The target is the PAN domain of the Arabidopsis thaliana G-type lectin S-receptor-like serine/threonine-protein kinase At1g11280.

Target sequence: CQANLSTKTQGKGVDVFYRLANVKPPDLYEYASFVDADQCHQGCLSNCSCSAFAYITGIGCLLWNHELIDTIRYSVGGEFLSIRL

Starting antibody Fv, numbered sequentially along each chain: VH: QVQLVQSGAEVKKPGASVKVSCKAFGYTFTSGFMHWVRQAPGQGLEWVGWIDPGSGDTNYAQKFQGRVTMTRDTSISTAYMELSRLRSDDTAVYYCARFGEKVPGFLIWGQGTMVTVSS VL: DIQMTQSPSSVSASVGDRVTIACRASESVFVGVNWYQQRPGKAPQLLIYATSKLVSGVPSRFSGSGSGTDFTLTINSLQPEDFATYYCQQLSSNYATFGGGTKLEIK

Predicted starting complex, target first:
Amino acid sequence: CQANLSTKTQGKGVDVFYRLANVKPPDLYEYASFVDADQCHQGCLSNCSCSAFAYITGIGCLLWNHELIDTIRYSVGGEFLSIRL
Amino acid sequence: QVQLVQSGAEVKKPGASVKVSCKAFGYTFTSGFMHWVRQAPGQGLEWVGWIDPGSGDTNYAQKFQGRVTMTRDTSISTAYMELSRLRSDDTAVYYCARFGEKVPGFLIWGQGTMVTVSS
Amino acid sequence: DIQMTQSPSSVSASVGDRVTIACRASESVFVGVNWYQQRPGKAPQLLIYATSKLVSGVPSRFSGSGSGTDFTLTINSLQPEDFATYYCQQLSSNYATFGGGTKLEIK
């Protein structure tokens, strides 16, 4: 979780998330009622089981608290999905 | 016990405005979006918009742009929806609703406020 | 805006029947579809969220399925309390959309 990854994108070695556009979010998300993307990001970051998150304005935070097994495929319109690297 | 309690029924004339209140109990008011949904007599459900109670940011269905204003007072955990330039087809029950803490759907609804617009 | 087309607009059925209600979105829906039950004079009640997940306390005779643009609500072994109006709902960035409703009536 707080693995010291020595990356500079988030400062002091916190995990880095890669953001994909136009994605159909994977199945089996958990929902959290966070009202902004930073809260959603921090919610995932602070939980080592969280492998990805998506924030959707007006809805809240989708969290994948497990390894992503399905490939992210076929997307028309889609949302942003942030995947822990 | 999470609960949303709305203001009482209103009767208005065309051209007037109405402001409906929705007071939240039993949860942190700013922890989720507050939505408004209306239902004309004998008709289906129609989404009006949402407000982020923390920031005050709003988003409205296109049909209501320019006529609806959503506000809130966080000190009394109350959301408001004001609809202006009322027409007879605005006659409806107006609901406030919110998602469950872990459920992305309207798990919690207010009791509804009947707004009647008649000439 | 994504439009939700719900069919049929009404269904007559008997206690014990299996009923299926369909909902079609004008675009792909990826957060999933919610289903609500509404009795006359009452606020809607959420039955199913994220396409197939039952709200706690909802009887297991209710089920939801679907993907992409096509979604269904199924009621197995209809009970007297199930005669109500049902609405599907999609959620997307910045807005929500309800289907037109399906009135389930006793035959």

Every structure and every effect on binding described here is predicted by computation, not measured.

What does light-chain K53L, in CDR-L2, do to binding?

Prediction: Computed binding stays about the same, and the starting design remains the parent sequence. Lysine hydrogen-bonds to the backbone of target Y29, whereas leucine makes no lasting contact, so that bond appears to contribute little.

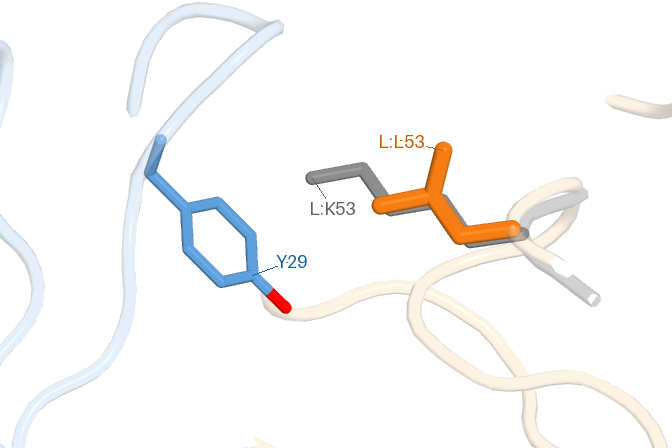
Light-chain K53L beside target Y29, with the old side chain in gray, the new one in orange and the target in blue. Only one of the repeated predictions is pictured each time, with dashes for its possible hydrogen bonds; the text follows the consensus of the predictions, so the two can differ.

How does heavy-chain D52F + heavy-chain R98Q + light-chain N94G compare with the parent sequence?

Prediction: Predicted affinity holds level, and the mutant is set aside. In CDR-H2, F52 packs against target V35, which aspartate only grazes, while R98Q removes a faint CDR-H3 contact with target S33. In CDR-L3, glycine gives up packing against target T57 but keeps the backbone hydrogen bond to it, which needs no side chain.

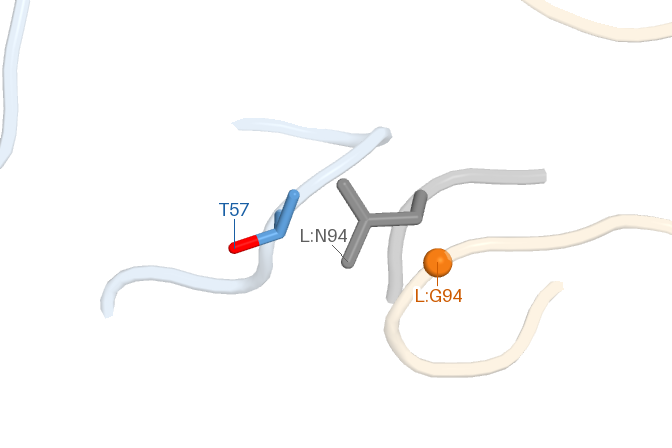
Light-chain N94G with target T57.

What follows from heavy-chain F99M, in CDR-H3?

Prediction: Affinity is expected to stay much as it is, so the parent sequence stands. Methionine lies against target Y31 and I59 just as phenylalanine does, suggesting that this hydrophobic contact needs no aromatic ring. Elsewhere, light-chain K53 loses its hydrogen bond.

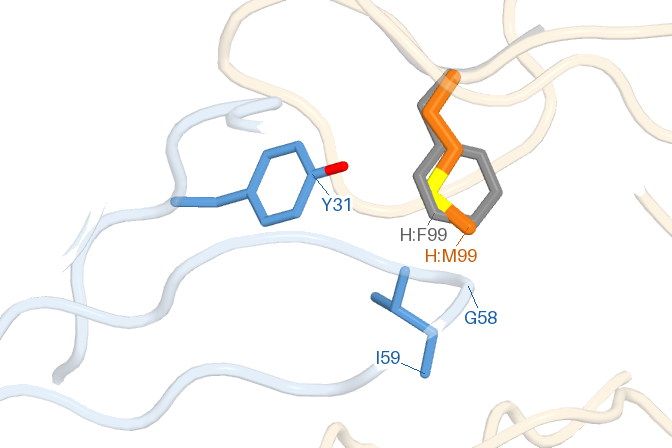
Heavy-chain F99M with target Y31, G58 and I59.

How does heavy-chain G32Y + heavy-chain E101N + light-chain F30R fare?

Prediction: Computed binding goes down slightly, and the mutations are dropped. In CDR-L1, arginine forms a salt bridge with target E79 and a hydrogen bond to the target G77 backbone, but loses phenylalanine's packing against target P25. Heavy-chain Y32 settles against target S33, while position 101 stays peripheral. The new polar bonds may not repay the lost nonpolar contact, though no mutation is tested alone.

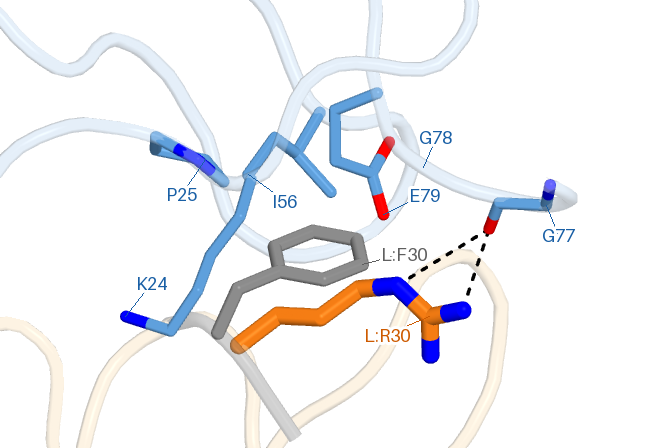
Light-chain F30R with target P25, G77 and E79.

What is the effect of heavy-chain F33Y + heavy-chain E101Y + light-chain S92W?

Prediction: Predicted affinity hardly moves, and the parent sequence is retained. In CDR-H1, Y33 adds hydrogen bonds to target Y55 and the target G58 backbone, and heavy-chain Y101 bonds backbone to backbone with target S33. Light-chain W92 only brushes target I59, and the light-chain K53 bond disappears. The contacts do not explain why these additions bring no net benefit.

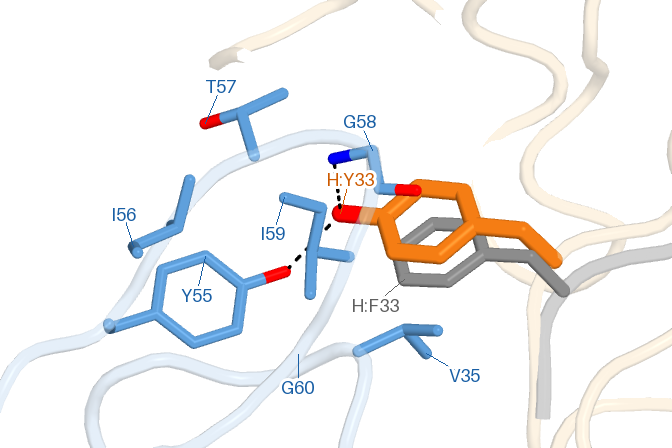
Heavy-chain F33Y with target V35, Y55, G58 and I59.

Does light-chain L91M, in CDR-L3, change binding?

Prediction: Computed binding is essentially unchanged, so leucine stays. Either hydrophobic side chain can rest against target I59. Nearby, light-chain S93 gains a backbone hydrogen bond to target E79 as light-chain N94 loses its bond with target T57, possibly an even trade.

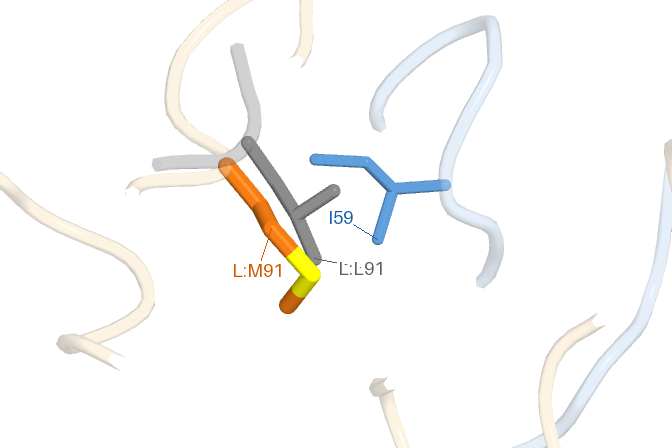
Light-chain L91M with target I59.

What happens with heavy-chain W50S + light-chain F30S + light-chain N94G?

Prediction: The mutant is expected to bind about as well as the parent sequence and is not adopted. Serine in CDR-H2 loses tryptophan's packing against target T57 and G58, and light-chain S30 keeps target P25 but not E79. Light-chain G94 retains its backbone bond. Heavy-chain F33 and H35 pack more extensively around target T57 and G58, which may compensate.

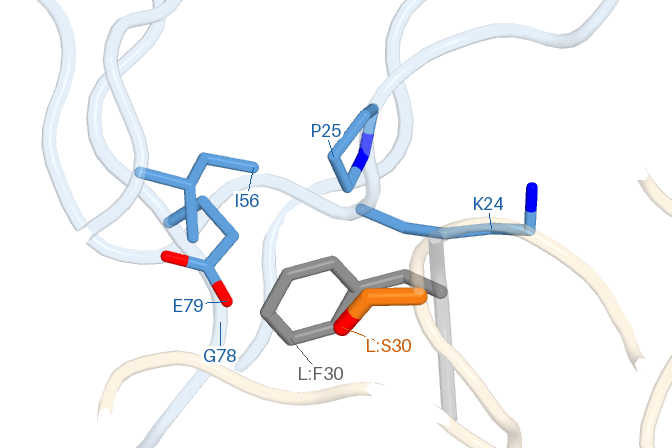
Light-chain F30S with target P25, I56 and E79.

What does heavy-chain P104V, in CDR-H3, do?

Prediction: There is no real shift in predicted affinity, and proline stays. Valine reaches target Y29 as well as the Y31 that proline touches. However, light-chain L91 leaves target I59 and light-chain N94 loses its backbone bond, perhaps cancelling the gain.

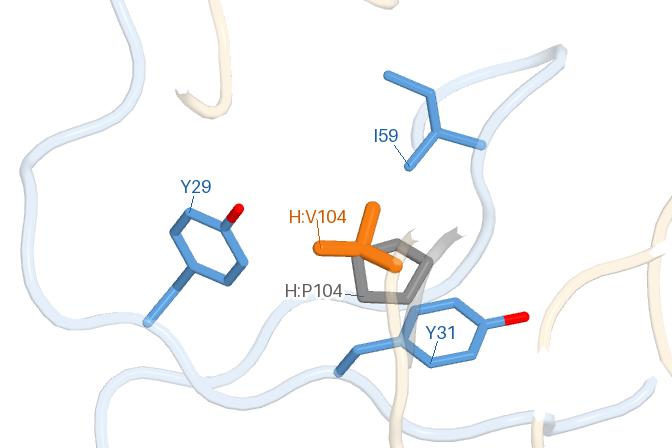
Heavy-chain P104V with target Y29, Y31 and I59.

How does binding respond to heavy-chain T30M + heavy-chain H35Q + light-chain L91W?

Prediction: Predicted affinity falls sharply, and the mutant is discarded. It cannot be placed reliably on the target, so its contacts are unknown. In the parent sequence, heavy-chain T30 skims target V35, heavy-chain H35 hydrogen-bonds to the target G58 backbone, and light-chain L91 meets target I59. Disturbing that bond or crowding this target loop with tryptophan are plausible causes.

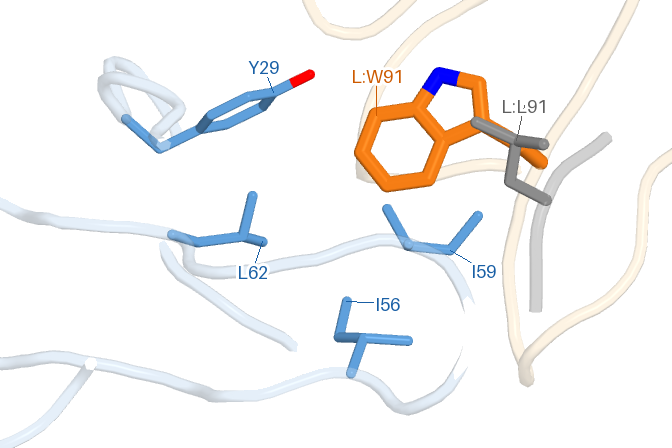
Light-chain L91W with target Y29, I56, I59 and L62.

Where does heavy-chain P104I + light-chain F30Y + light-chain V31W leave the design?

Prediction: Computed binding remains level, and the parent sequence stands. In CDR-L1, W31 exchanges a backbone hydrogen bond to target Y29 for broad packing across target P25, Y29, I56, I59 and L62, while Y30 trades target E79 for Y74. Heavy-chain I104 also spreads onto target Y29 and I59. Light-chain K53, L91 and N94 all lose contacts, so the added bulk may simply displace existing interactions.

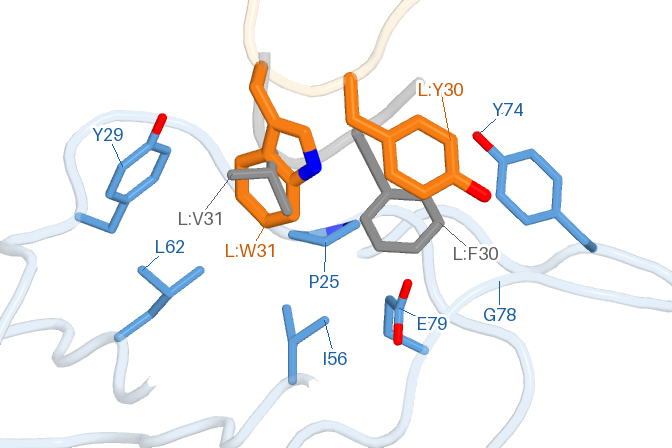
Light-chain V31W + light-chain F30Y with target P25, Y29, I56, L62 and Y74.

What is the result of heavy-chain W50H, in CDR-H2?

Prediction: Computed binding probably goes down, so tryptophan is kept. Histidine holds on to target G58 but not T57, and heavy-chain F33 loses target I59, although the light chain gains contacts. Smaller size alone is an unlikely explanation, since serine is tolerated here in an earlier combination.

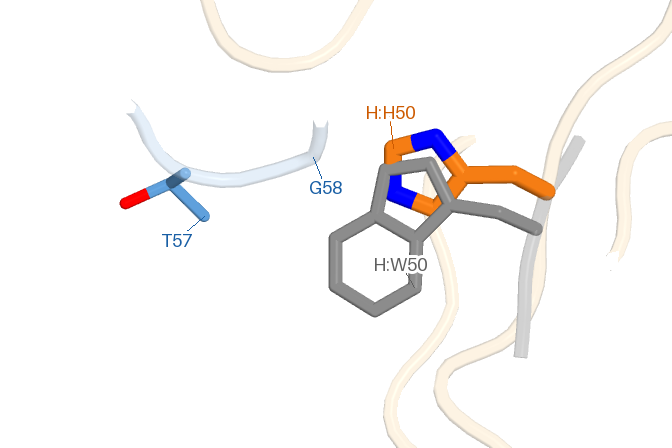
Heavy-chain W50H with target T57 and G58.

Does heavy-chain K102A, in CDR-H3, affect affinity?

Prediction: Predicted affinity is about the same, and the mutation is not carried forward. Lysine and alanine both merely graze target Y31, suggesting that the charge matters little. Light-chain V31 gains packing against target L62 without evident benefit.

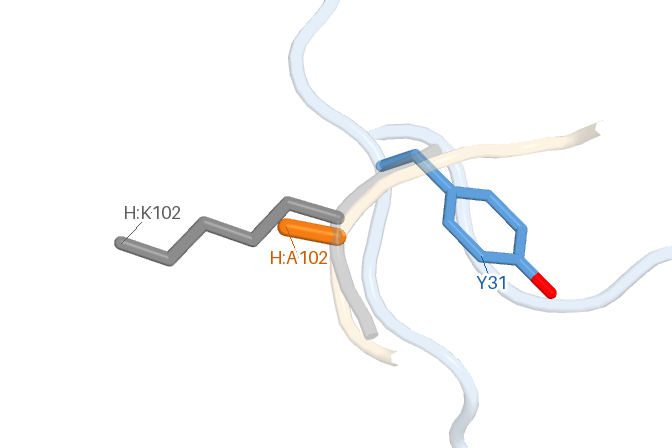
Heavy-chain K102A with target Y31.

What comes of heavy-chain F99M + heavy-chain K102T + light-chain F30L?

Prediction: Computed binding goes up slightly, and this mutant becomes the parent sequence. Light-chain L30 keeps target P25 and E79 and adds I56, a natural partner for a branched hydrophobic side chain. Heavy-chain M99 and T102 largely repeat the old contacts, while light-chain V31 gains target L62 and light-chain K53 loses its bond. Because F99M alone is neutral, leucine is a plausible contributor, but its effect is not isolated.

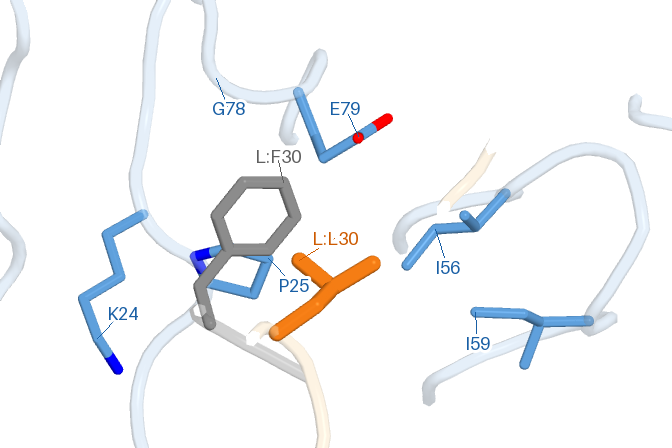
Light-chain F30L with target P25, I56 and E79.

What does heavy-chain F33Y do on its own in this parent sequence?

Prediction: It is expected to enhance affinity slightly and is carried forward. The ring still packs against target V35, G58 and I59 and now reaches T57, while heavy-chain P104 gains target Y29. Tyrosine also hydrogen-bonds to target Y55 and the G58 backbone, so its hydroxyl seems to satisfy polar groups without sacrificing packing. The same bonds appear in the earlier, neutral combination, suggesting that the benefit depends on the surrounding sequence.

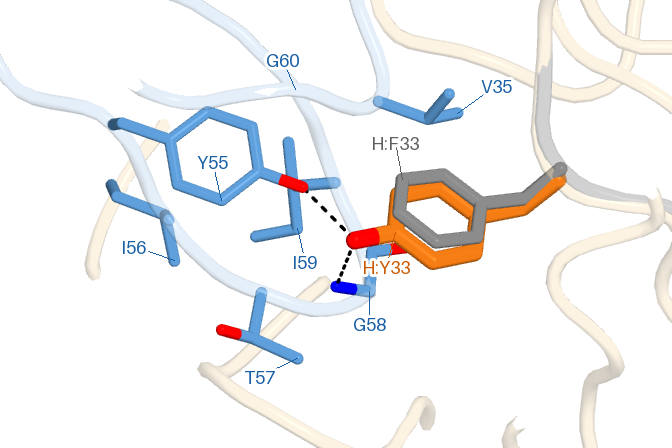
Heavy-chain F33Y with target V35, Y55, T57, G58 and I59.

How does heavy-chain T28I + light-chain S93P + light-chain N94G perform?

Prediction: Computed binding is steady, leaving the parent sequence as it is. Heavy-chain position 28 has no stable target contact either way. In CDR-L3, proline packs against target I56, which serine only brushes, and glycine preserves the backbone bond to target T57. Heavy-chain Y33, M99 and P104 each lose some packing, which may offset the gain.

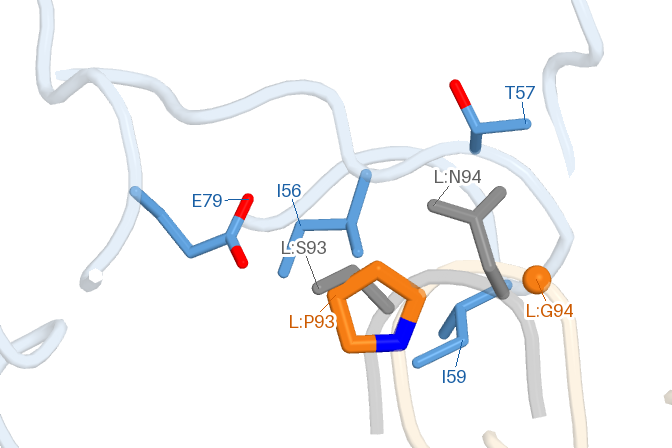
Light-chain S93P + light-chain N94G with target I56, T57, I59 and E79.

What is the outcome of heavy-chain D52N + heavy-chain G54K + heavy-chain E101N?

Prediction: Predicted affinity rises, and all three mutations join the parent sequence. In CDR-H2, N52 replaces packing against target V35 with a hydrogen bond to its backbone. Where glycine has no stable contact, K54 lies along target V35 and forms a salt bridge with target D36. In CDR-H3, N101 keeps the backbone bond that glutamate now makes with target S33, and R98 gains a bond to the same serine. Removing acidic groups and adding a lysine plausibly suits the region around target D36, although the credit cannot be divided.

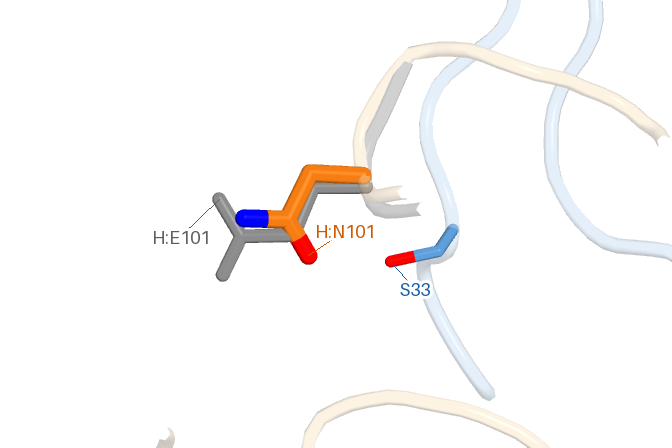
Heavy-chain E101N with target S33.

How does heavy-chain N52Y + heavy-chain V103M + light-chain L91M compare?

Prediction: This combination is expected to reduce affinity and is rejected. Heavy-chain Y52 loses asparagine's bond to the target V35 backbone, heavy-chain Y33 and K54 come away from that valine, and heavy-chain S31 loses its bond to target S33. New packing against target F34 apparently does not compensate. Both methionines keep their predecessors' contacts, and L91M is neutral in the starting design, so the bulky tyrosine is the likeliest cause. Phenylalanine is tolerated there earlier, so the cost may lie in disrupting the newer CDR-H2 contacts.

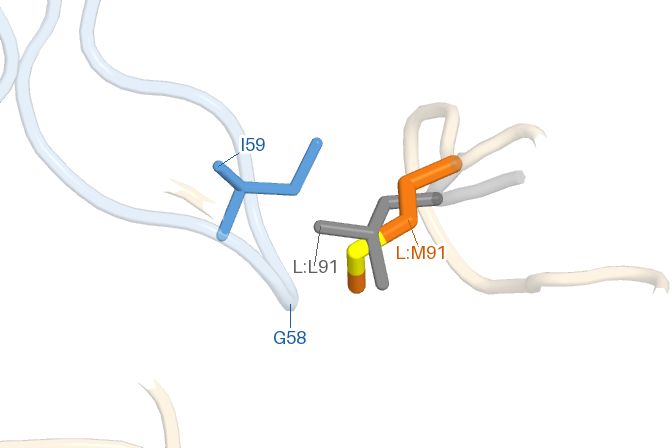
Light-chain L91M with target G58 and I59.

What does heavy-chain G32D + heavy-chain M99L + light-chain N94T do?

Prediction: Predicted affinity falls, and the parent sequence is kept. Heavy-chain D32 hydrogen-bonds to target S33, but heavy-chain S31 and R98 lose their bonds to it. Heavy-chain L99 touches target I59 without reaching Y31, unlike methionine or phenylalanine, and light-chain T94 loses the backbone bond to target T57. Any of these losses could contribute.

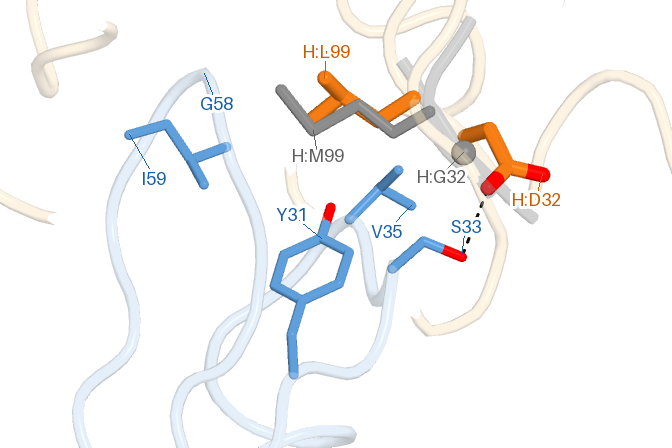
Heavy-chain M99L + heavy-chain G32D with target Y31, S33 and I59.

The best design overall carries heavy-chain F33Y + D52N + G54K + F99M + E101N + K102T together with light-chain F30L. Its predicted binding is far better than that of the starting design, and its interface is modelled with moderate confidence.

Final sequence: VH: QVQLVQSGAEVKKPGASVKVSCKAFGYTFTSGYMHWVRQAPGQGLEWVGWINPKSGDTNYAQKFQGRVTMTRDTSISTAYMELSRLRSDDTAVYYCARMGNTVPGFLIWGQGTMVTVSS VL: DIQMTQSPSSVSASVGDRVTIACRASESVLVGVNWYQQRPGKAPQLLIYATSKLVSGVPSRFSGSGSGTDFTLTINSLQPEDFATYYCQQLSSNYATFGGGTKLEIK

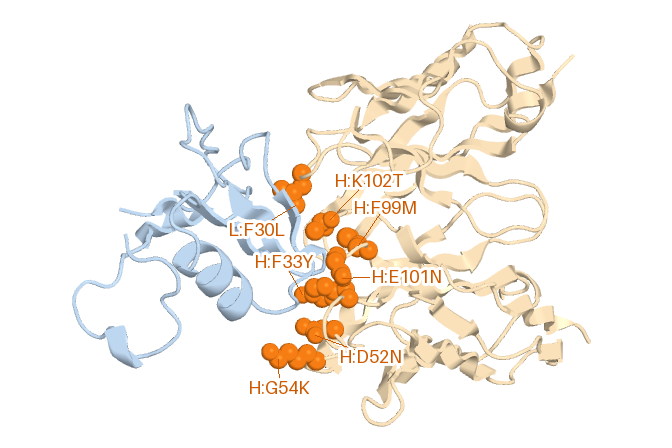
The whole final complex, with the target in pale blue, the binder in pale orange and side chains that differ from the start as orange spheres.

The predictions favor a binder that surrounds the target's T57 to I59 loop, using tyrosine at heavy-chain 33 for both packing and hydrogen bonds, supported by heavy-chain H35 and W50, a medium-sized hydrophobic residue at light-chain 91 and the backbone of light-chain 94. Along target S33 to D36, they favor neutral polar and basic side chains: asparagine at heavy-chain 52 and 101, lysine at 54 and arginine at 98. Nonpolar contacts complete the site, with methionine or phenylalanine at heavy-chain 99 spanning target Y31 and I59, leucine at light-chain 30 against target P25 and I56, and light-chain V31 against target Y29 and L62.

The predictions argue most strongly against the combination that replaces heavy-chain H35 and puts tryptophan at light-chain 91. Heavy-chain Y52, D32 and L99 and light-chain R30 and T94 also merit caution, though each is seen only alongside other mutations, and heavy-chain H50 is probably best avoided. Extra packing brings little predicted benefit when it displaces contacts already in place.